The starting design was a nanobody modelled against sirohydrochlorin chelatase from Saccharicrinis aurantiacus, with CDR1 and CDR2 lying along a helical stretch of the target and CDR3 beside a neighbouring loop.

Target, possibly a single domain of the enzyme: MQNTTLIILGHGSKSKNAIEDFNYIVKLVADKNEFKNVAGAHMEIAEPSLQDVVKDLYEKGERDFVIFPYFLYNGMHIRFDIPGILDKLKAEYEGISFDFTAPIGQDPIMADLIVNKVSTHIAAK

Starting nanobody: QVQLVESGGGLVQAGGSLRLSCAASGSIADAIRVGWYRQAPGKQRELVAAINSGGRILYADSVKGRFTLSRDNAKNTVYLQMNSLKPEDTAVYYCNVKFSRDYWGQGTQVTVSS

This is the structural model for those sequences.
């Protein structure tokens, strides 16, 4: 994975706290040192947008992107909007490639995470 | 920022056709999604048809084969050709254009009598 740039794609929010929480997750993933680059982007509302991040990284020489949607549900954004954006970017930027992953939801690790957070909360009482 | 004006609604008998138009006040060429939604009385607004920024078109299962979505970017206009209309197609039809956020028209009533 050391030759891959990861873009973690959030929905977007006007809330500063929500943006900070998202950026924290992006930082935690970056700190794993598993990828060449890790960037956060937003589908709507918040900056930077997916298009902005791709433009910036492409201008810096990046060509191969993995897009990870930080979404709980496989809705219209996942099934329709984001694929359309990626198709347009692929037509606009020479030599670019995108690998669009399944979203964060429905992974067995999510069940482990929920159990851990609840157990920790109860234990801290 | 973008104003949307729908036209072409009205009363039609079952089996008939209508063509809806949506004129945008500015360019829609860079929109993430452009399309039509509808809302029947007592129901939630639902997708009818949409074009994404890559040019792919999605139709609701209930309208596939009967409705055709198209657009004319030079005129900043979106069209919905509705054929073989059924009473269950009766609704207010809304034009939708999505950039960083959604823009909506005021809606046009379509009524299909049996």
């Amino acid at each position: 994975m050391q030759n891959t740039t990861l873009i973690i794609l959030g929905h977007g929010s006007k809330s500063k706290n929500a943006i900070e929480d998202f950026n924290y997750i992006v930082k935690l993933v970056a700190d794993k040192n598993e990828f060449k680059n890790v960037a956060g982007a937003h589908m709507e509302i918040a900056e930077p947008s997916l298009q902005d991040v791709v433009k910036d990284l492409y201008e810096k020489g990046e060509r191969d992107f993995v897009i990870f949607p930080y979404f709980l549900y496989n809705g219209m954004h996942i099934r329709f909007d984001i694929p359309g954006i990626l198709d347009k970017l692929k037509a606009e930027y020479e030599g670019i490639s995108f690998d669009f992953t399944a979203p964060i939801g429905q992974d067995p690790i999510m069940a482990d995470l929920i159990v851990n957070k609840v157990s920790t909360h109860i234990a801290a009482k | 920022q973008v104003q949307l004006v729908e036209s072409g609604g009205g009363l039609v008998q079952a089996g008939g056709s209508l063509r809806l138009s949506c004129a945008a006040s500015g360019s829609i060429a860079d929109a993430i999604r452009v399309g039509w939604y509808r809302q029947a009385p007592g129901k939630q607004r639902e997708l009818v048809a949409a074009i994404n920024s890559g040019g792919r078109i999605l139709y609701a299962d209930s309208v596939k084969g009967r409705f055709t979505l198209s657009r004319d970017n030079a005129k900043n206009t979106v069209y919905l050709q509705m054929n073989s209309l059924k009473p269950e197609d009766t609704a207010v039809y809304y034009c939708n254009v999505k950039f960083s956020r959604d823009y909506w028209g005021q809606g046009t009533q379509v009524t299909v009598s049996s």

With each chain numbered sequentially, not by an antibody scheme, binder Arg33 formed a salt bridge with target Asp81 and joined binder Ala50, Asn52, Arg56 and Leu58 around target Phe80. Binder Asp30 paired with target Lys88, and binder Lys98 with target Glu44. All structures and outcomes here are computed predictions, untested by experiment.

Relative to the starting design, mutating serine 53 to asparagine and arginine 101 to glycine made the nanobody a better predicted binder. In CDR2, Ser53 had hydrogen-bonded to the backbone of target Gly84 and Ile85, whereas Asn53 rested against both and reached target Lys88. CDR3 position 101 only grazed target Glu44 either way. Neither mutation could be credited alone, and both went into the template, the best design so far and the basis for the next variant.

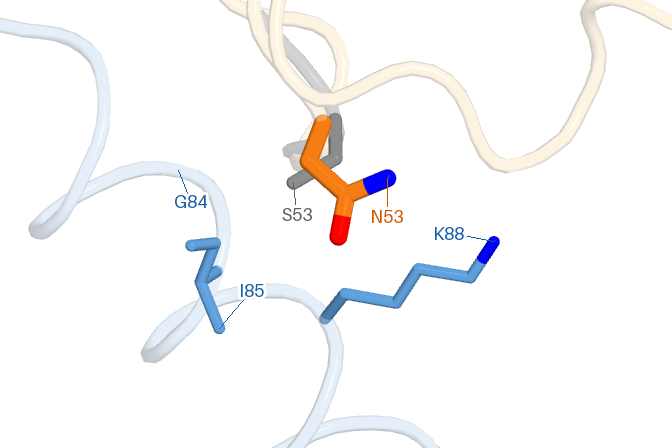
Serine 53 to asparagine beside target Gly84, Ile85 and Lys88, with the old side chain gray, the new one orange and target residues blue. Dashes in these pictures mark polar contacts in a single prediction; the description keeps to bonds found in a majority of the models.

When the binder took on isoleucine 32 to tyrosine, the predicted result was improved binding. In CDR1, Ile32 had touched target Asp81 and Ile85. Tyrosine kept those, extended to target Met43, Glu44 and His77, and hydrogen-bonded to Glu44, which lost its salt bridge to binder Lys98. A ring with a polar tip seemed well suited to spanning helix and loop. Tyr32 joined the template.

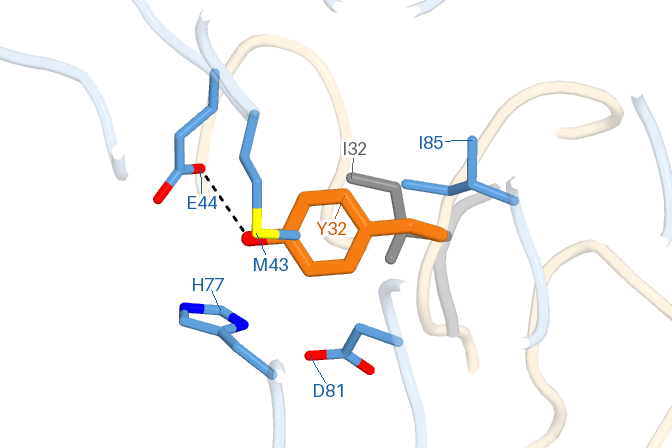
Isoleucine 32 to tyrosine among target Met43, Glu44, His77, Asp81 and Ile85.

Between the template and a variant with aspartate 30 to glutamine and asparagine 52 to aspartate, the better predicted binder was the template, by far. No reliable pose emerged. Glutamine removed the charge facing target Lys88, while aspartate could not donate the hydrogen bond Asn52 had presumably supplied to the backbone of target Phe80. Either could have mattered.

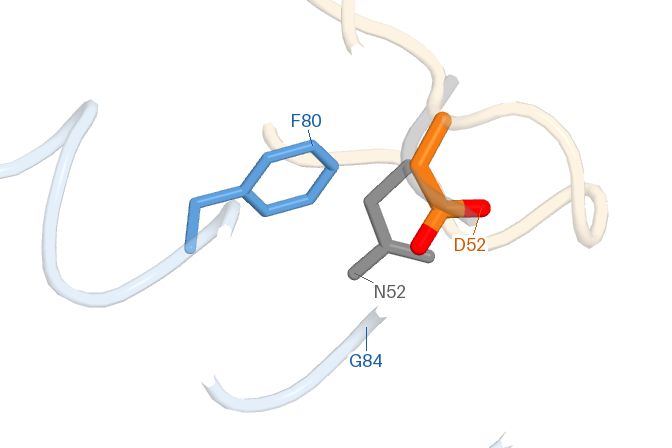
Asparagine 52 to aspartate beside target Phe80 and Gly84.

The variant with tyrosine 32 to methionine and glycine 54 to isoleucine was predicted to bind far worse, and its placement was uncertain. Gly54 in CDR2 had shared a backbone-to-backbone hydrogen bond with target Gly84, a close approach that a branched side chain might obstruct. Methionine also lacked tyrosine's ring and hydroxyl.

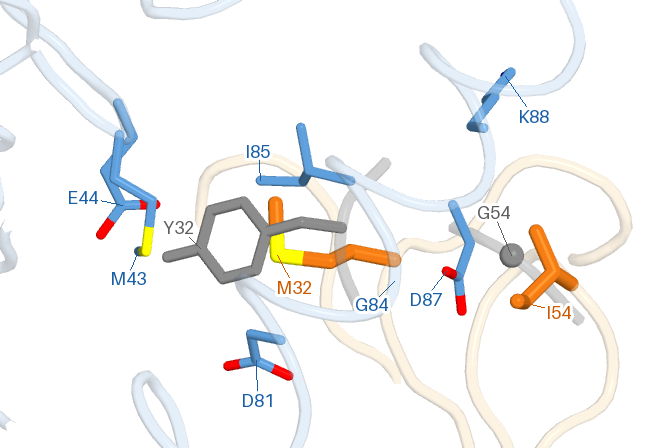
Tyrosine 32 to methionine and glycine 54 to isoleucine, with target residues including Met43, Glu44, Asp81 and Gly84.

With leucine 58 to asparagine and serine 100 to alanine, predicted binding deteriorated sharply, leaving no trustworthy pose. Leu58 in CDR2 had covered target Met76 and Phe80, a greasy patch probably ill suited to an amide. Ser100 in CDR3 had only brushed the target loop, though its share was not isolated.

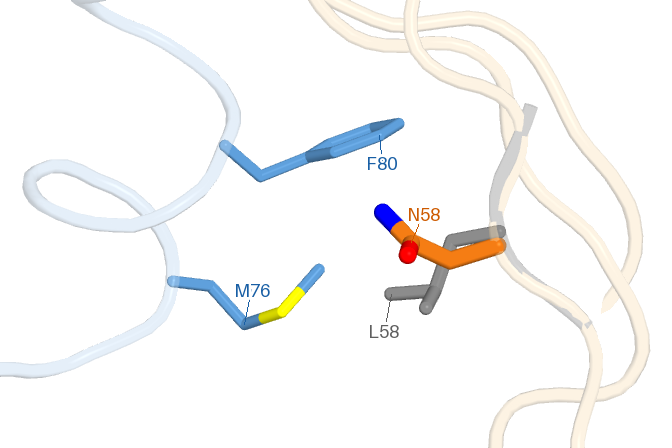
Leucine 58 to asparagine, overlaid on the template's pose near target Met76 and Phe80.

Relative to the template, arginine 33 to lysine with glycine 101 to alanine made a much poorer predicted binder, which could not be placed reliably. Arg33 in CDR1 had lain against target Met76 and Phe80 while pairing with Asp81. Lysine kept the charge but not the flat guanidinium group, and alanine may have restricted the CDR3 backbone.

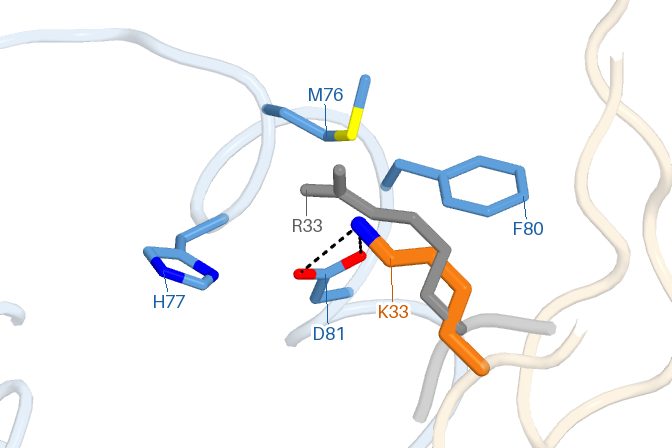
Arginine 33 to lysine among target Met76, His77, Phe80 and Asp81.

When the binder took on leucine 58 to asparagine with phenylalanine 99 to arginine, the computed result was a large loss of binding, without a dependable pose. Phe99 in CDR3 had hardly met the target. Both variants containing Asn58 fared badly, which suggested, without proving, that target Met76 and Phe80 needed a hydrophobic partner.

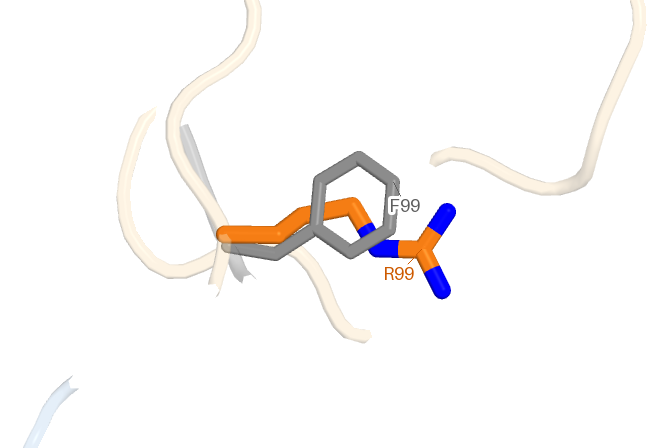
Phenylalanine 99 to arginine, overlaid on the template's pose, with no target residue close enough to draw.

Between the template and the phenylalanine 99 to asparagine variant, neither was the better predicted binder. Both side chains merely skimmed target Glu44, so the ring apparently added little to the interface. The template kept Phe99.

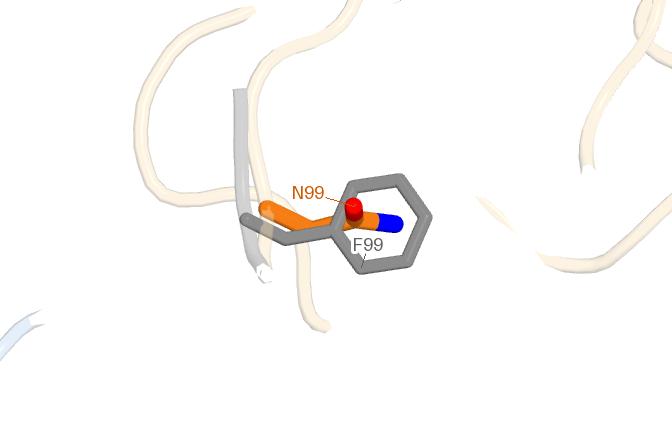
Phenylalanine 99 to asparagine, with no target residue near enough to show.

The tyrosine 32 to tryptophan variant was predicted to bind worse. Tryptophan touched the same target residues but lost the hydrogen bond to Glu44, and binder Arg56 and Leu58 came away from target Phe80 and Met76, respectively. Aromatic bulk alone seemed insufficient.

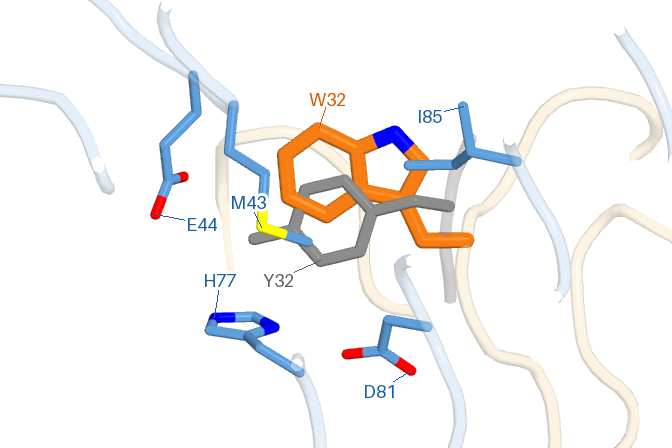
Tyrosine 32 to tryptophan among target Met43, Glu44, His77, Asp81 and Ile85.

With alanine 29 to asparagine and arginine 33 to valine, modelled binding fell steeply and no convincing pose remained. Ala29 in CDR1 had hydrogen-bonded to target Lys88 through its backbone, as asparagine could in principle do. Valine, short and uncharged, could not replace the salt bridge to target Asp81, making it the likelier cause.

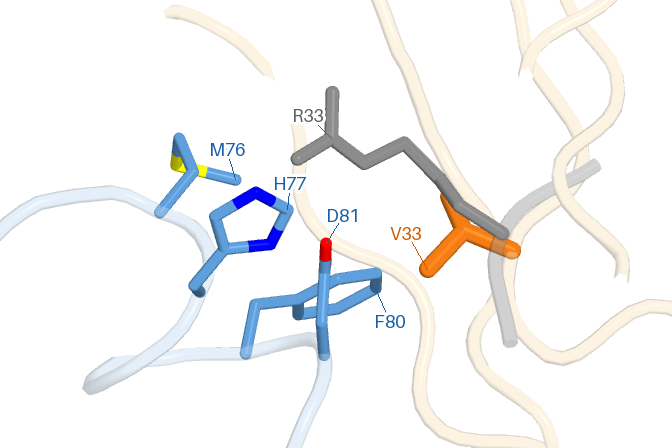
Arginine 33 to valine among target Met76, His77, Phe80 and Asp81.

Relative to the template, tyrosine 32 to histidine made a poorer predicted binder. Histidine kept the hydrogen bond to target Glu44 but no longer reached His77 or Ile85. Binder Asn53 lost packing too, and a new salt bridge from binder Arg56 to target Asp87 did not compensate. Together with tryptophan, this implied that the position needed both reach and the hydrogen bond.

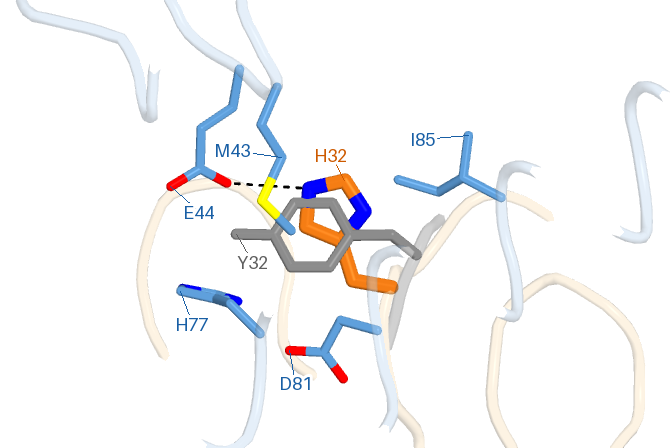
Tyrosine 32 to histidine among target Met43, Glu44, His77, Asp81 and Ile85.

When the binder took on tyrosine 32 to valine and glycine 54 to leucine, the predicted result was a severe loss of binding, with the pose left uncertain. Valine was probably too short to reach target Glu44, while leucine added bulk where the binder backbone had met target Gly84.

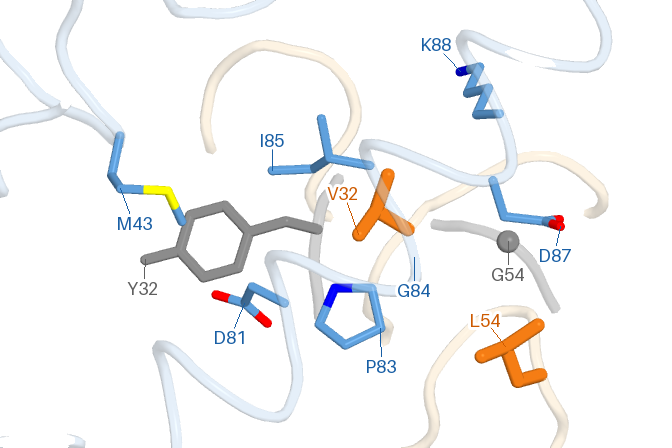
Tyrosine 32 to valine and glycine 54 to leucine, with target residues including Met43, Asp81, Gly84 and Ile85.

Between the template and the glycine 54 to tyrosine variant, the predictions strongly preferred the template. The ring lay against target Gly84, Asp87 and Lys88, but the backbone hydrogen bond to Gly84 vanished, as did binder Asn53's contact with target Lys88. This single mutation suggested that glycine's close approach to the helix was worth more than added surface.

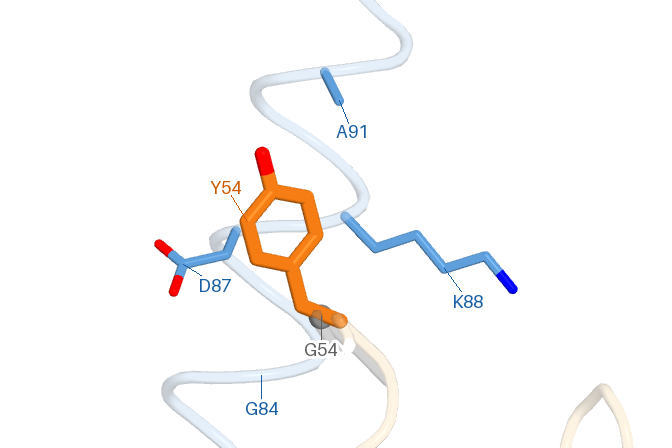
Glycine 54 to tyrosine beside target Gly84, Asp87, Lys88 and Ala91.

The asparagine 52 to glycine variant was predicted to bind far worse. Asn52 in CDR2 had nestled against target Phe80 and Gly84 and hydrogen-bonded to the Phe80 backbone, whereas glycine scarcely reached Phe80. Binder Arg56 gained contacts with target Pro83 and Asp87, but these apparently could not replace the amide's hold.

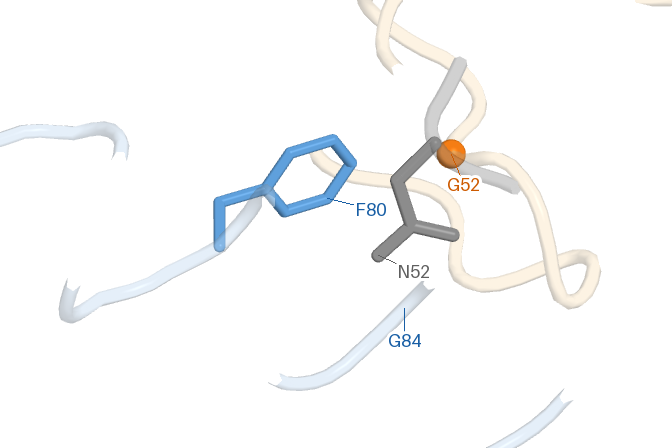
Asparagine 52 to glycine beside target Phe80 and Gly84.

With arginine 33 to proline and glycine 54 to serine, computed binding deteriorated greatly, and there was no reliable pose to inspect. Proline removed the charge facing target Asp81 and may have distorted CDR1, while even serine might have crowded target Gly84.

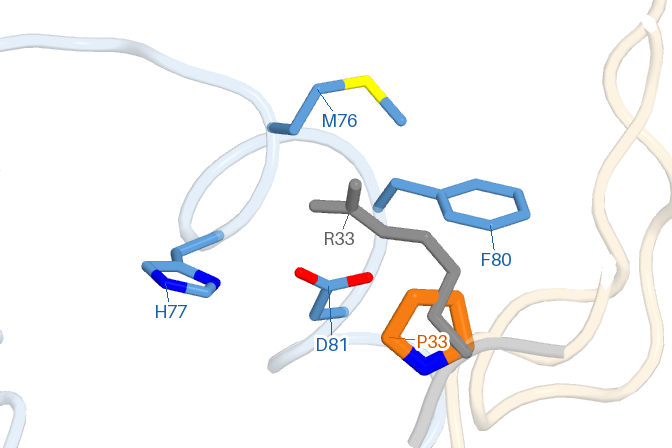
Arginine 33 to proline, overlaid on the template's pose near target Met76, His77, Phe80 and Asp81.

Relative to the template, tyrosine 32 to asparagine with arginine 56 to glutamate made a far poorer predicted binder. Asn32 touched only target Met43. In CDR2, Glu56 stayed against target Phe80 but lost arginine's hydrogen bond to the backbone of target Arg79 and put a negative charge near target Asp87, a likely repulsion. Binder Lys98 regained its salt bridge with target Glu44 without rescuing the variant.

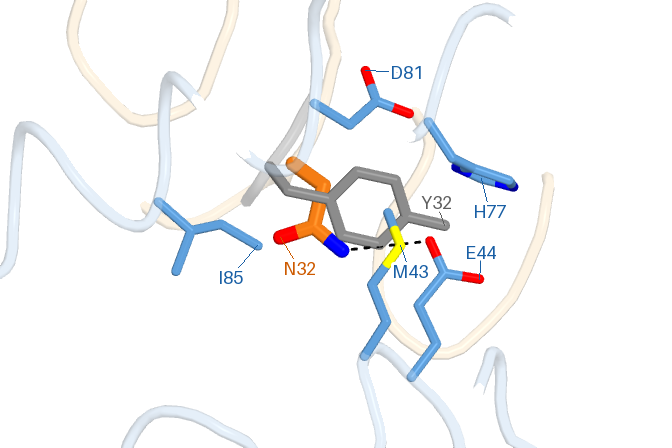
Tyrosine 32 to asparagine among target Met43, Glu44, His77, Asp81 and Ile85.

When the binder took on tyrosine 32 to threonine, the modelled result was weaker binding. Threonine touched only target Asp81, its hydroxyl presumably too near the backbone to reach target Glu44. Binder Lys98 again paired with that glutamate, but binder Arg33 lost its packing against target Asp81.

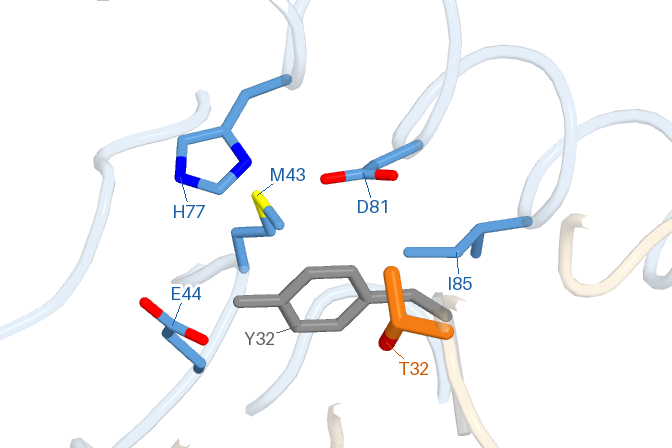
Tyrosine 32 to threonine among target Met43, Glu44, His77, Asp81 and Ile85.

Between the template and a variant with tyrosine 32 to asparagine alone, the better predicted binder was the template. Asn32 retained contact only with target Ile85. The loss was smaller than when Glu56 accompanied it, suggesting that the glutamate had done harm of its own.

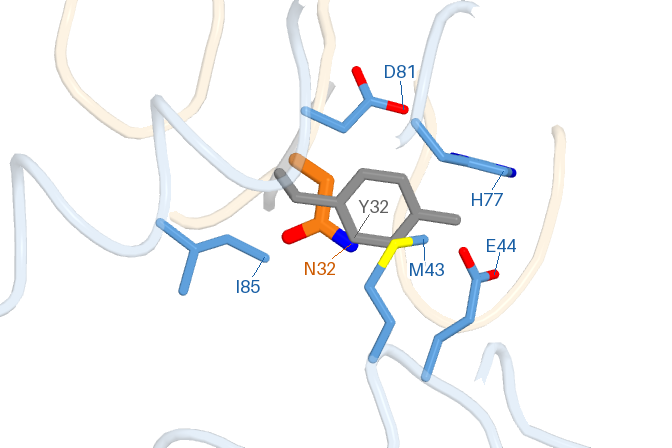
Tyrosine 32 to asparagine beside target Met43, Glu44, His77, Asp81 and Ile85.

The variant with aspartate 30 to asparagine and serine 100 to asparagine was predicted to bind better. In CDR1, Asn30 exchanged the salt bridge with target Lys88 for a hydrogen bond. Where Ser100 had made only glancing contact, Asn100 hydrogen-bonded to the backbone of target Ile85, and the backbones of binder Asn100 and Gly101 both bonded to target Glu44. Fastening CDR3 to this loop was a plausible reason for the gain, although the mutations were not separated. Both were kept.

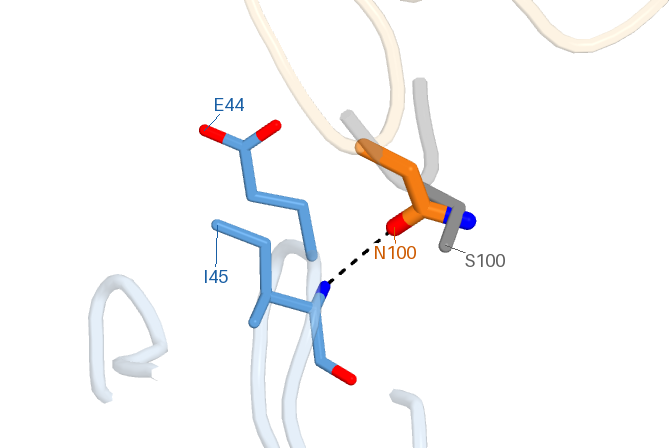
Serine 100 to asparagine beside target Glu44 and Ile45.

That variant was the best overall, carrying Asn30, Tyr32, Asn53, Asn100 and Gly101, and it was predicted to bind far better than the starting design.

Final nanobody: QVQLVESGGGLVQAGGSLRLSCAASGSIANAYRVGWYRQAPGKQRELVAAINNGGRILYADSVKGRFTLSRDNAKNTVYLQMNSLKPEDTAVYYCNVKFNGDYWGQGTQVTVSS

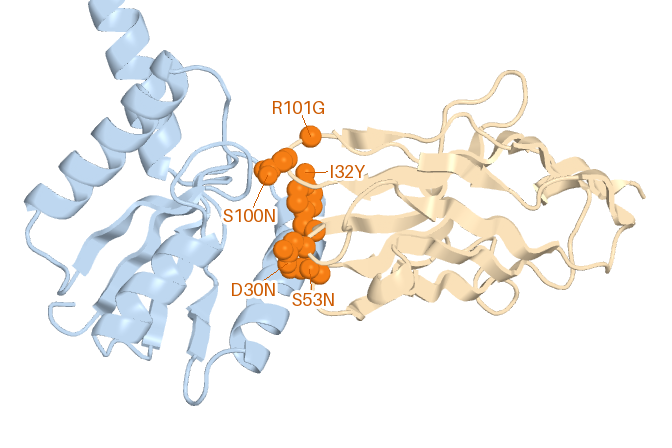
The whole final complex, with the target pale blue, the binder pale orange and side chains that differ from the start as orange spheres.

For this target, the predictions favored a binder that held the helical face and the adjacent loop together. The clearest preferences were tyrosine at binder position 32, combining broad packing with a hydrogen bond to target Glu44, asparagine at 52 against the backbone of target Phe80, and glycine at 54 beside target Gly84. Paired mutations gave less direct support to arginine at 33 for target Asp81 and a hydrophobic leucine at 58 over target Met76 and Phe80. The same caveat applied to asparagines at 30 and 53 near target Lys88, and to binder Asn100 and Gly101 along the target loop.

Binder position 99 tolerated a small polar side chain. The predictions disfavored bulk at 54, replacements at 32 that gave up either reach or the hydrogen bond, and removal of the amide at 52. More tentatively, they argued against replacing binder Arg33, making position 58 polar, or placing an acid at 56 near target Asp87.